How does a small helical binder grip a surface that mixes an exposed tryptophan and a hydrophobic, proline-containing loop with a helix bearing both arginines and small nonpolar side chains? That is the problem posed by this site on an allophanate hydrolase-related protein from Rhodoferax sp. All structures and outcomes here are model predictions, not experimental measurements.

Target sequence: VPTVGATAHAPHRLPAAMPDTAAFPSGLVRVAVCGAHLSGLPLNWQLTQREARLVQSTHSAPCYQLFALPGGPPYRPGMLRVAEGGAAIELEVWELSAQNFGSFVAAIPAPLGIGSVELTDGSQVQGFVCEAYATSLAKDISHLGGWRAYLRSIASNTARA

Starting binder: SYEEQYRRMAKKKGVSIEELIRARAEYEREKNPDMTPEELYAFMRILGLAQDMTLEEFIRLLQ

Structure prediction before any mutation:
């Protein structure tokens, strides 16, 4: 196919930096989830109804604690970055439009929110974090390495009774 | 509830909710082959599924 016209006008470089007030930015945003939004769990529909797709199954850097928060259903963990005594926590990274990310984030109830999460490869991604005030009376489940492992552990304990 | 999500999916697909519960349990067993039927049942109930099903009914479903 000739390169005249279309291909000659489509450089492969990124555009120049956009101004701070760029209207209506578009594109895909990634969000790390660690709990009820994981694939196959009860709130994953909140991602899939927004046309999100799973792009990575991974872990956080080994600097997080995971807690089983009180309240529910739905039951949810809280993940908190710590200076010492952290673990690597199972995560999924999902990708969706900026508009759908906005509506997703707007529905997040306290004490959860979105902040920068460091992945095991050192990269950063927006993801669920928990305000520290909510963890003082919550069960620390960091040693299990993730929410799926926690759910399996309580299923095993239930079955052994 | 998660069970309501499954009921809606079953209606859309023209299958019973029990068929979807069986498929989910088999998926979980594939991922964790050492799970006993009792553990699978407990896990399903923790997720909010199989709430109207006894263990015996669940085991029969997995035959």
């Amino acid at each position: 196919v000739p390169t005249v016209g279309a291909t000659a006008h489509a450089p492969h470089r990124l555009p120049a930096a956009m101004p701070d007030t760029a209207a209506f930015p578009s594109g895909l945003v990634r969000v790390a989830v660690c709990g009820a939004h994981l694939s196959g769990l009860p709130l994953n529909w909140q991602l899939t109804q927004r046309e999100a797709r799973l792009v990575q199954s991974t872990h956080s850097a080994p600097c997080y604690q995971l807690f089983a928060l009180p309240g529910g259903p739905p039951y949810r963990p809280g993940m908190l970055r710590v200076a010492e005594g952290g673990a690597a926590i199972e995560l999924e990274v999902w990708e969706l439009s900026a508009q759908n990310f906005g509506s997703f984030v707007a529905a997040i109830p306290a004490p959860l929110g979105i902040g920068s999460v460091e992945l095991t490869d050192g990269s950063q991604v927006q993801g669920f974090v928990c305000e520290a005030y909510a963890t003082s009376l919550a069960k620390d489940i960091s040693h299990l390495g993730g929410w799926r492992a926690y759910l399996r552990s309580i299923a095993s304990n239930t079955a052994r009774a | 509830s998660y069970e309501e999500q499954y009921r809606r999916m079953a209606k859309k697909k023209g299958v019973s909710i029990e068929e979807l519960i069986r498929a989910r349990a088999e998926y979980e067993r594939e991922k964790n082959p050492d799970m006993t039927p009792e553990e699978l049942y407990a896990f399903m109930r923790i997720l909010g599924l199989a709430q109207d099903m006894t263990l015996e009914e669940f085991i029969r479903l997995l035959q």

Each step mutates the reference, meaning the best binder so far, and is compared with it.

Step 1 makes Y2S and I46V. In binder helix 1, Y2 hydrogen-bonds to the backbone of target G40 and rests on L41 and P42, while I46 in helix 3 meets target I154 and A155. Predicted affinity decreases sharply, and the variant has no reliable binding pose. Both mutations remove nonpolar surface, so either could be responsible.

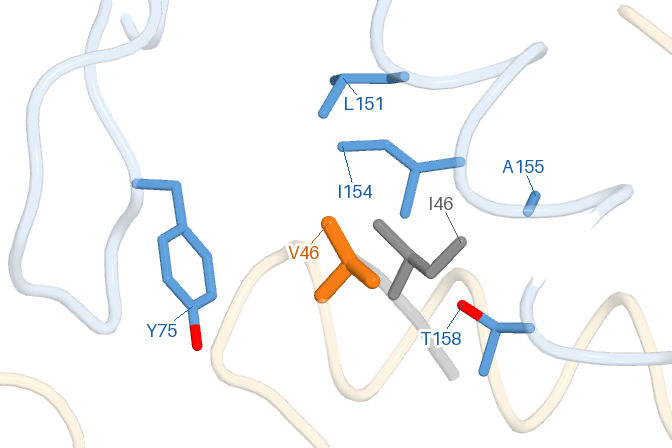
I46V near target I154 and A155, with the old side chain gray, the new one orange and target residues blue. Here and below, any dashes link polar atoms that lie close in one sampled model; some don't hold up in repeat predictions, and the text doesn't count them.

Step 2 combines Y2E, E38I and F43L. Y2 lies on the target's G40 loop, E38 grazes target A159, and F43 covers target L151, R152 and A155. The variant scores far below the reference and cannot be placed with confidence. Losing two aromatic rings from the interface is a plausible cause.

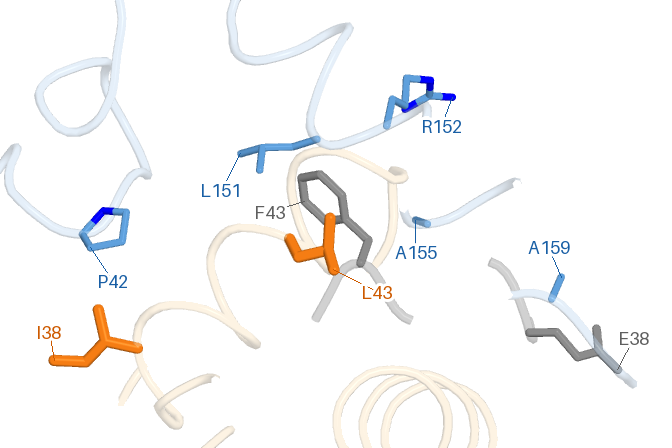
F43L and E38I with target L151, R152, A155 and A159.

Step 3 tries Y2W, E39Q and L47Y. Besides Y2 on its loop, this involves E39, which hydrogen-bonds to target S156, and L47, which brushes target L41, P42 and L151. The modelled interaction gets much weaker. Larger rings might crowd the loop, but there is no dependable pose to confirm it.

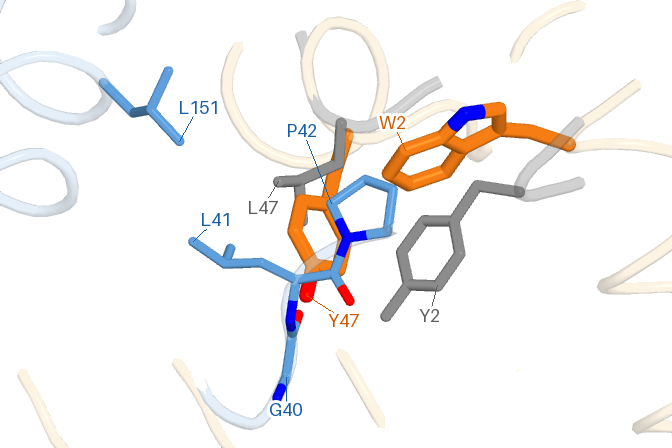
Y2W and L47Y overlaid on the earlier pose, near target G40, L41, P42 and L151.

Step 4 brings Y2S, E38F and F43Q, at positions facing the target's G40 loop, A159 and the L151 to A155 stretch, respectively. The set is computed to be strongly unfavorable, with no clear binding mode. Polar side chains probably substitute poorly for the two packed rings, although E38F may also contribute.

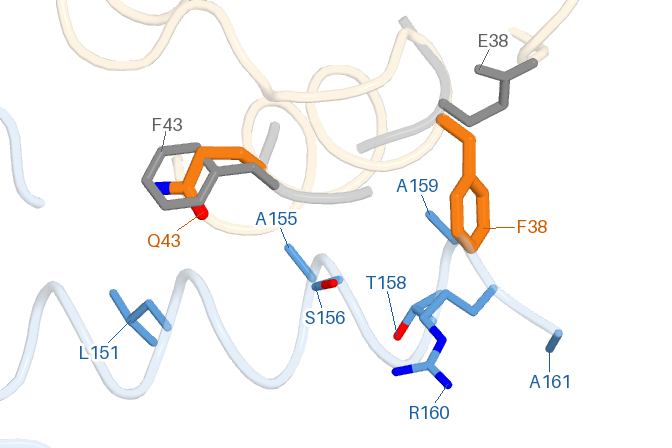
F43Q and E38F overlaid on the earlier pose, near target L151, A155 and A159.

Step 5 is Q5H alone. The binder's glutamine hydrogen-bonds to the backbone of target P42 and leans on W45. Predicted affinity decreases greatly and the placement becomes uncertain. Histidine can also form hydrogen bonds, but its rigid ring may not match the reach of a flexible amide.

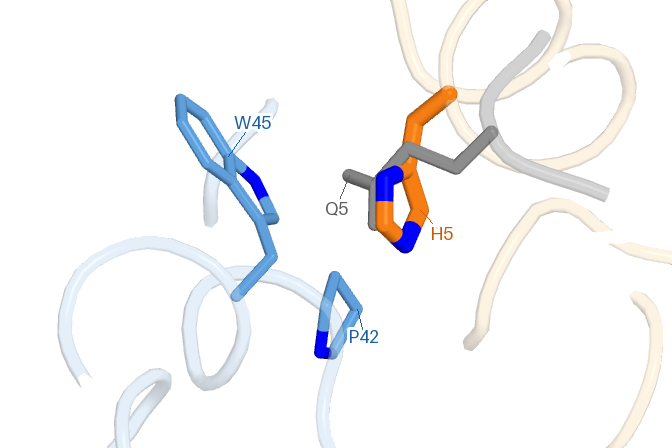
Q5H beside target P42 and W45.

Step 6, still from the starting binder, makes K12Y, R24I and N32K. K12 has no consistent partner, R24 in helix 2 hydrogen-bonds to the backbone of target G40, and loop residue N32 just reaches target R152. The variant scores above the reference and replaces it.

In a shifted pose, Y12 lies against target T48 and Q49 and hydrogen-bonds to the T48 backbone, I24 rests on target G40, and K32 meets target R152. Binder Y2 gains target P74 and a bond to the Y75 backbone, while binder Q5 trades its bond to target P42 for packing. The broader footprint may explain the gain, but no one mutation can be credited.

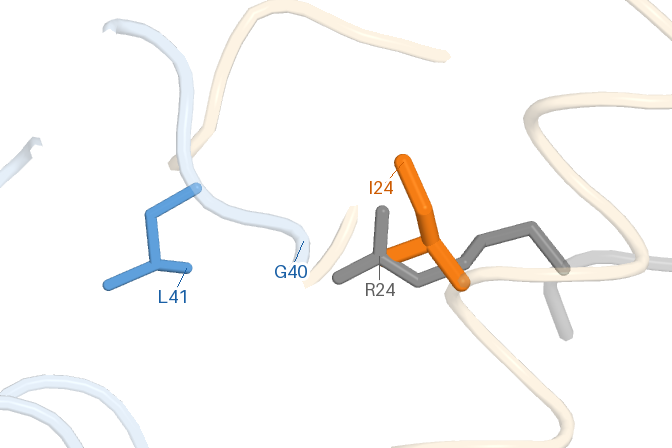
R24I beside target G40 and L41.

Step 7 pairs M9G with Y27F. M9 sits on target W45, and Y27 on target S39 and R148. Predicted affinity increases, so both mutations are carried forward. G9 hardly reaches W45, while F27 keeps its partners and adds target G40. Binder Q5 now hydrogen-bonds to target W45 and Q46, and binder Y6 meets target L43, though some contacts with target P42 and Y75 disappear. Removing methionine may let helix 1 settle differently, but its effect is not isolated.

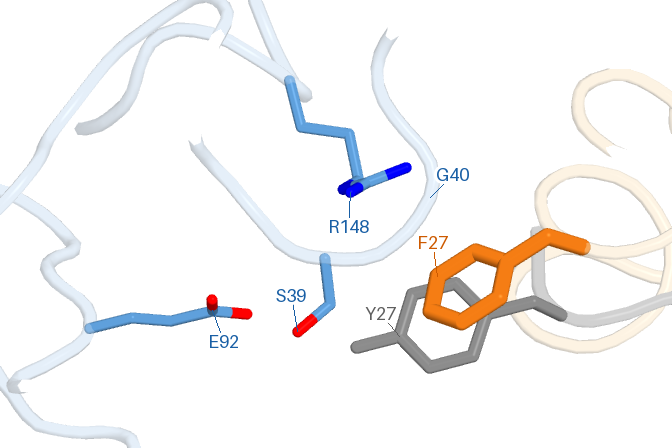
Y27F with target S39, G40 and R148.

Step 8 makes Y2N and E39R. By now Y2 lies against target L43, P74 and R76, and E39 still bonds to target S156. The modelled interaction gets weaker. N2 keeps only P74, and R39 bonds to the backbone of target R152 instead. Binder K32 ends up near the like charge of R152, and binder E28 loses its packing against target R148. Reduced packing and added positive charge are both likely costs.

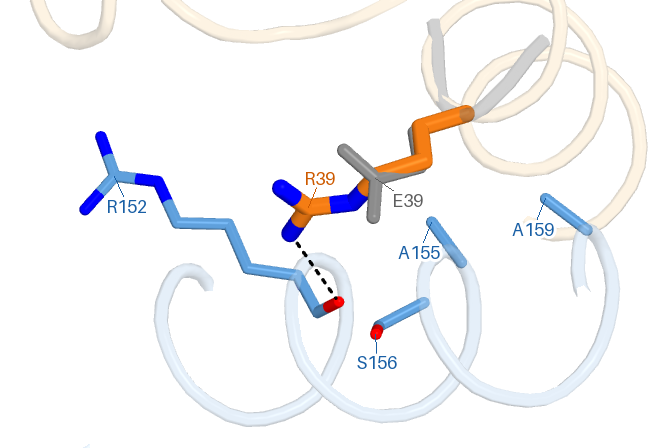
E39R near target R152 and S156.

Step 9 is Y12E, replacing a ring that spans target W45, T48 and Q49 and bonds to the T48 backbone. This scores far below the reference. E12 only skims W45 and Q49, binder Q5 stops packing against W45, and binder F27 leaves target R148. The penalty may come from the lost ring, the new charge, or both.

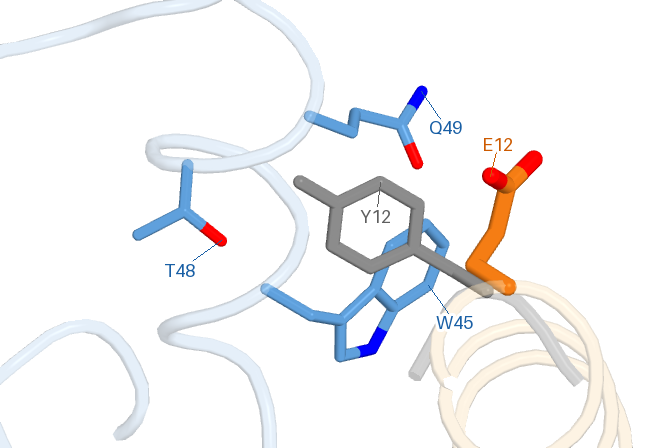
Y12E with target W45, T48 and Q49.

Step 10 combines Y12F, at that same patch, with E28P. Binder E28 forms salt bridges with target R148 and R152. The pair is computed to be highly unfavorable, and no trustworthy pose emerges. Proline would remove the bridges and could distort helix 2, while phenylalanine lacks tyrosine's hydrogen-bonding hydroxyl.

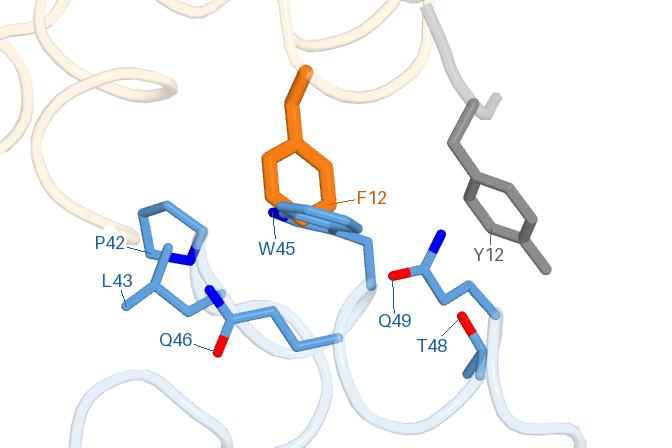
Y12F overlaid on the earlier pose, near target W45, T48 and Q49.

Step 11 introduces F27D, E28R and I46E. F27 covers target S39, G40 and R148, E28 pairs with the two target arginines, and I46 touches target I154 and A155. Predicted affinity decreases steeply, leaving the pose unresolved. Putting carboxylates at two packing positions and an arginine opposite arginines probably creates several problems at once.

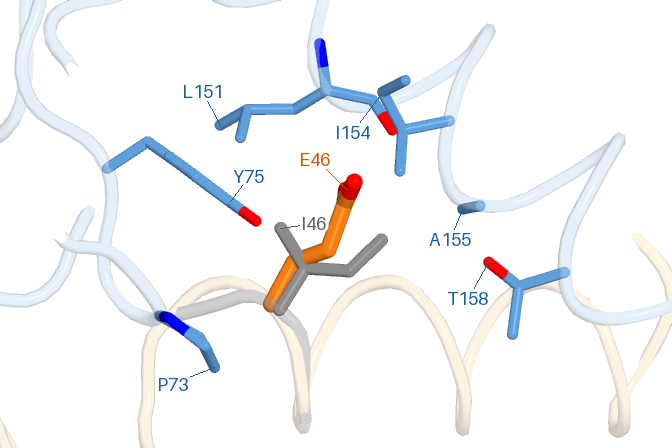
I46E overlaid on the earlier pose, near target I154 and A155.

Step 12 makes K13R, F27M and E28K. K13 only grazes target W45, whereas F27 and E28 both engage target R148. The variant scores far below the reference, without a credible docked arrangement. Charge reversal at position 28 is again a suspect, though it does not occur alone.

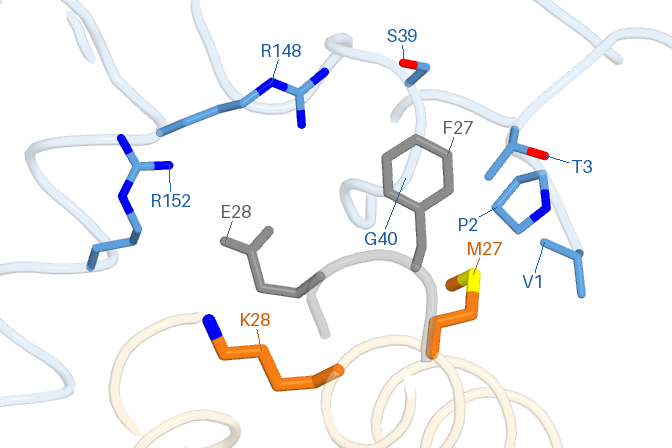
F27M and E28K with target S39, G40, R148 and R152.

Step 13 is R8L, at a binder position resting on target W45. Predicted affinity is essentially unchanged, and R8 stays. Leucine also meets W45, suggesting that this contact needs a hydrocarbon surface more than a charge. Helix 2 loses some packing against the target arginines.

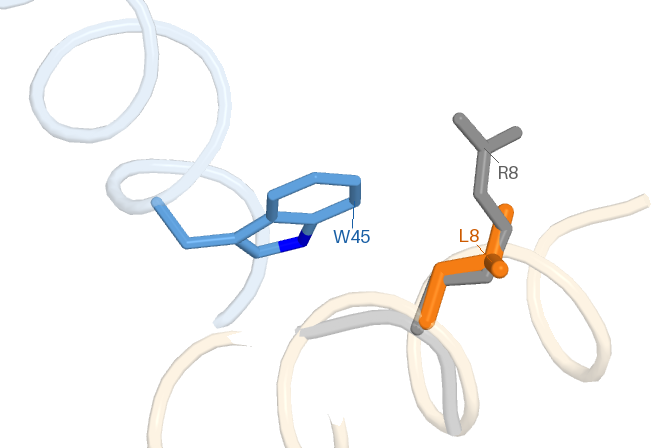
R8L beside target W45.

Step 14 is L20F in helix 2, where leucine has no persistent contact with the target. The modelled interaction gets stronger, and this becomes the reference. F20 reaches target P42 and W45. The larger ring likely fills a gap, and aromatic faces generally pack well against proline and tryptophan.

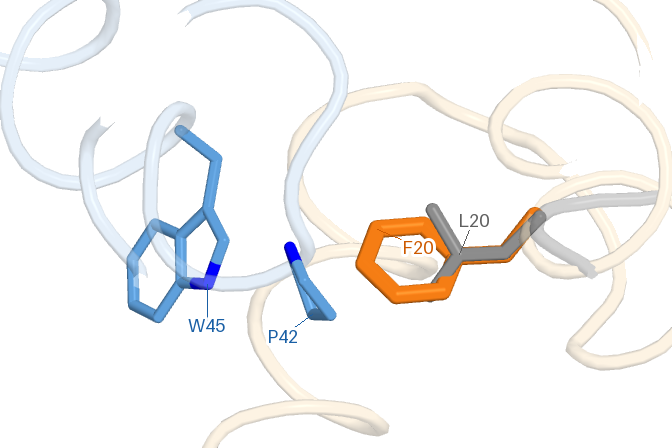
L20F with target P42 and W45.

Step 15 makes R45I in the binder, whose arginine only brushes target P73. It scores level with the reference and is not kept. Isoleucine stays just as peripheral, which probably explains the indifference, although binder Y2 loses target L43.

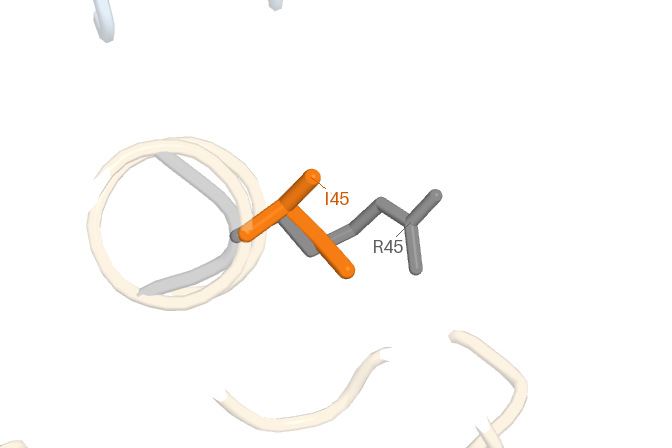
R45I, with no target residue near enough to be drawn.

Step 16 combines F27L, K31Q and L47W. F27 and K31 both lean on target R148, and L47 sits against target P42 and L151. The combination is computed to be very unfavorable. L27 retains only target G40, Q31 hydrogen-bonds to R148, and W47 spreads over target A36, L41, P42, W147 and L151. Extra contacts evidently do not guarantee a gain: tryptophan may be too bulky here, or the packing lost at R148 may dominate.

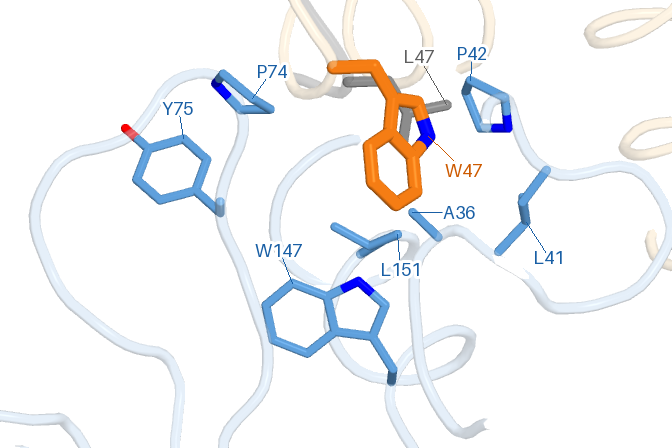
L47W among target A36, L41, P42, W147 and L151.

Step 17 is Y6M, where the binder's tyrosine lies on target P42 and L43. The modelled interaction holds steady, and Y6 is retained. Methionine keeps both partners, with small gains and losses elsewhere, so a flexible nonpolar chain seems sufficient.

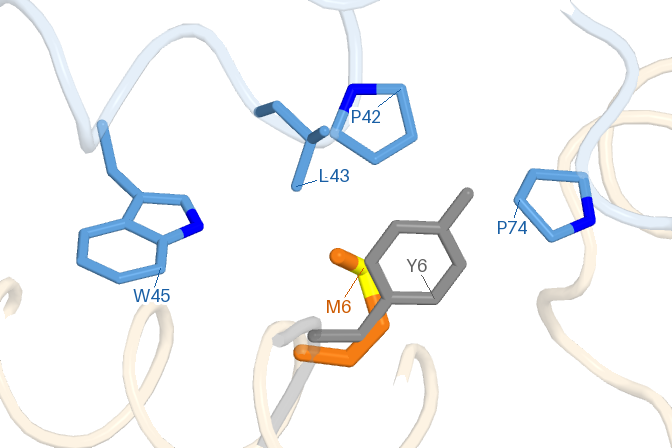
Y6M near target P42 and L43.

Step 18 makes Y12S, K32M and E39Y. Y12 engages target W45, T48 and Q49, K32 touches target R152, and E39 bonds to target S156. Predicted affinity barely moves, so the reference stands. S12 largely lets go, M32 stays on R152, Y39 covers target R152, A155 and S156, and binder E28 loses its bridge to target R148. Gains may offset losses, or serine may simply be better tolerated than glutamate at position 12.

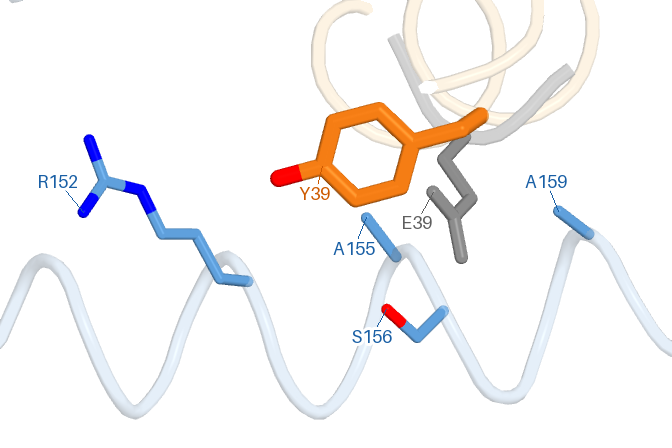
E39Y with target R152, A155 and S156.

Step 19 pairs Y2W with F27Y. Y2 contacts target L43, P74 and R76, and F27 contacts target S39, G40 and R148. The variant scores about the same as the reference and is not adopted. W2 touches only P74, Y27 preserves its partners, and binder L47 gains target L41. This hints that either ring suits position 27, and that Y2W need not have caused the drop in step 3, although the pose has since changed.

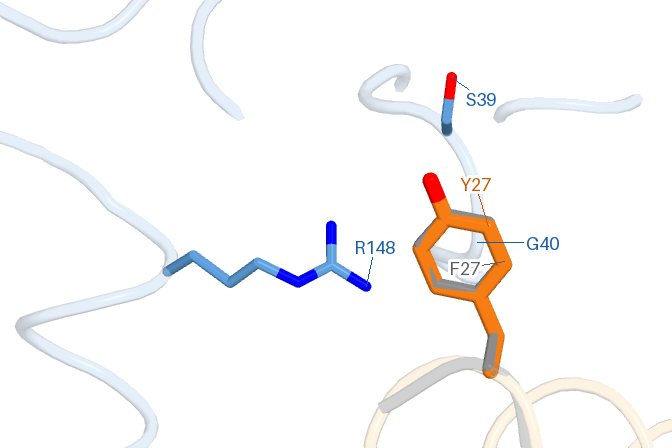
F27Y beside target S39, G40 and R148.

The best design overall is the reference from step 14, carrying M9G, K12Y, L20F, R24I, Y27F and N32K. It scores far above the starting binder, and its interface is predicted with confidence.

Final binder: SYEEQYRRGAKYKGVSIEEFIRAIAEFEREKKPDMTPEELYAFMRILGLAQDMTLEEFIRLLQ

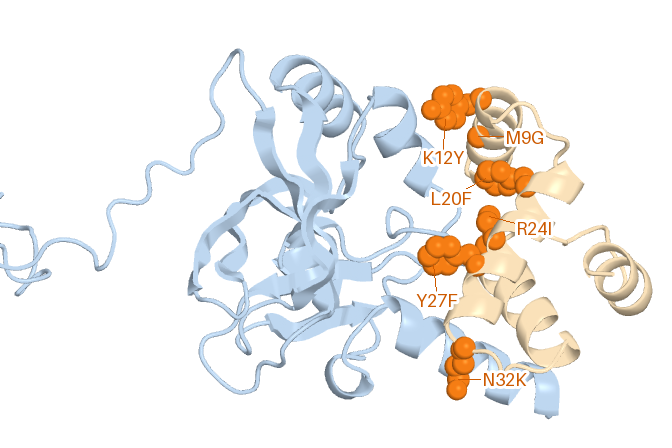
The final complex, with the target pale blue, the binder pale orange and the mutated side chains as orange spheres.

The predictions favor a binder that surrounds target P42 and W45 with nonpolar surface. An aromatic ring at binder position 20 is the one gain isolated by a single mutation. In helix 1, Q5 and Y12 combine packing with hydrogen bonds, and Q5H and Y12E are each very costly alone. Binder positions 6, 8 and 45 tolerate the nonpolar replacements tried.

Along the target's arginine-bearing helix, the evidence comes from combined mutations and is less certain. There the predictions favor an aromatic ring at binder position 27, glutamate at 28 opposite target R148 and R152, and the binder's hydrophobic F43, I46 and L47 against target L151, I154 and A155. They argue against a positive charge or proline at binder position 28, polar or charged replacements in that hydrophobic group, and adding bulk merely to touch more of the target.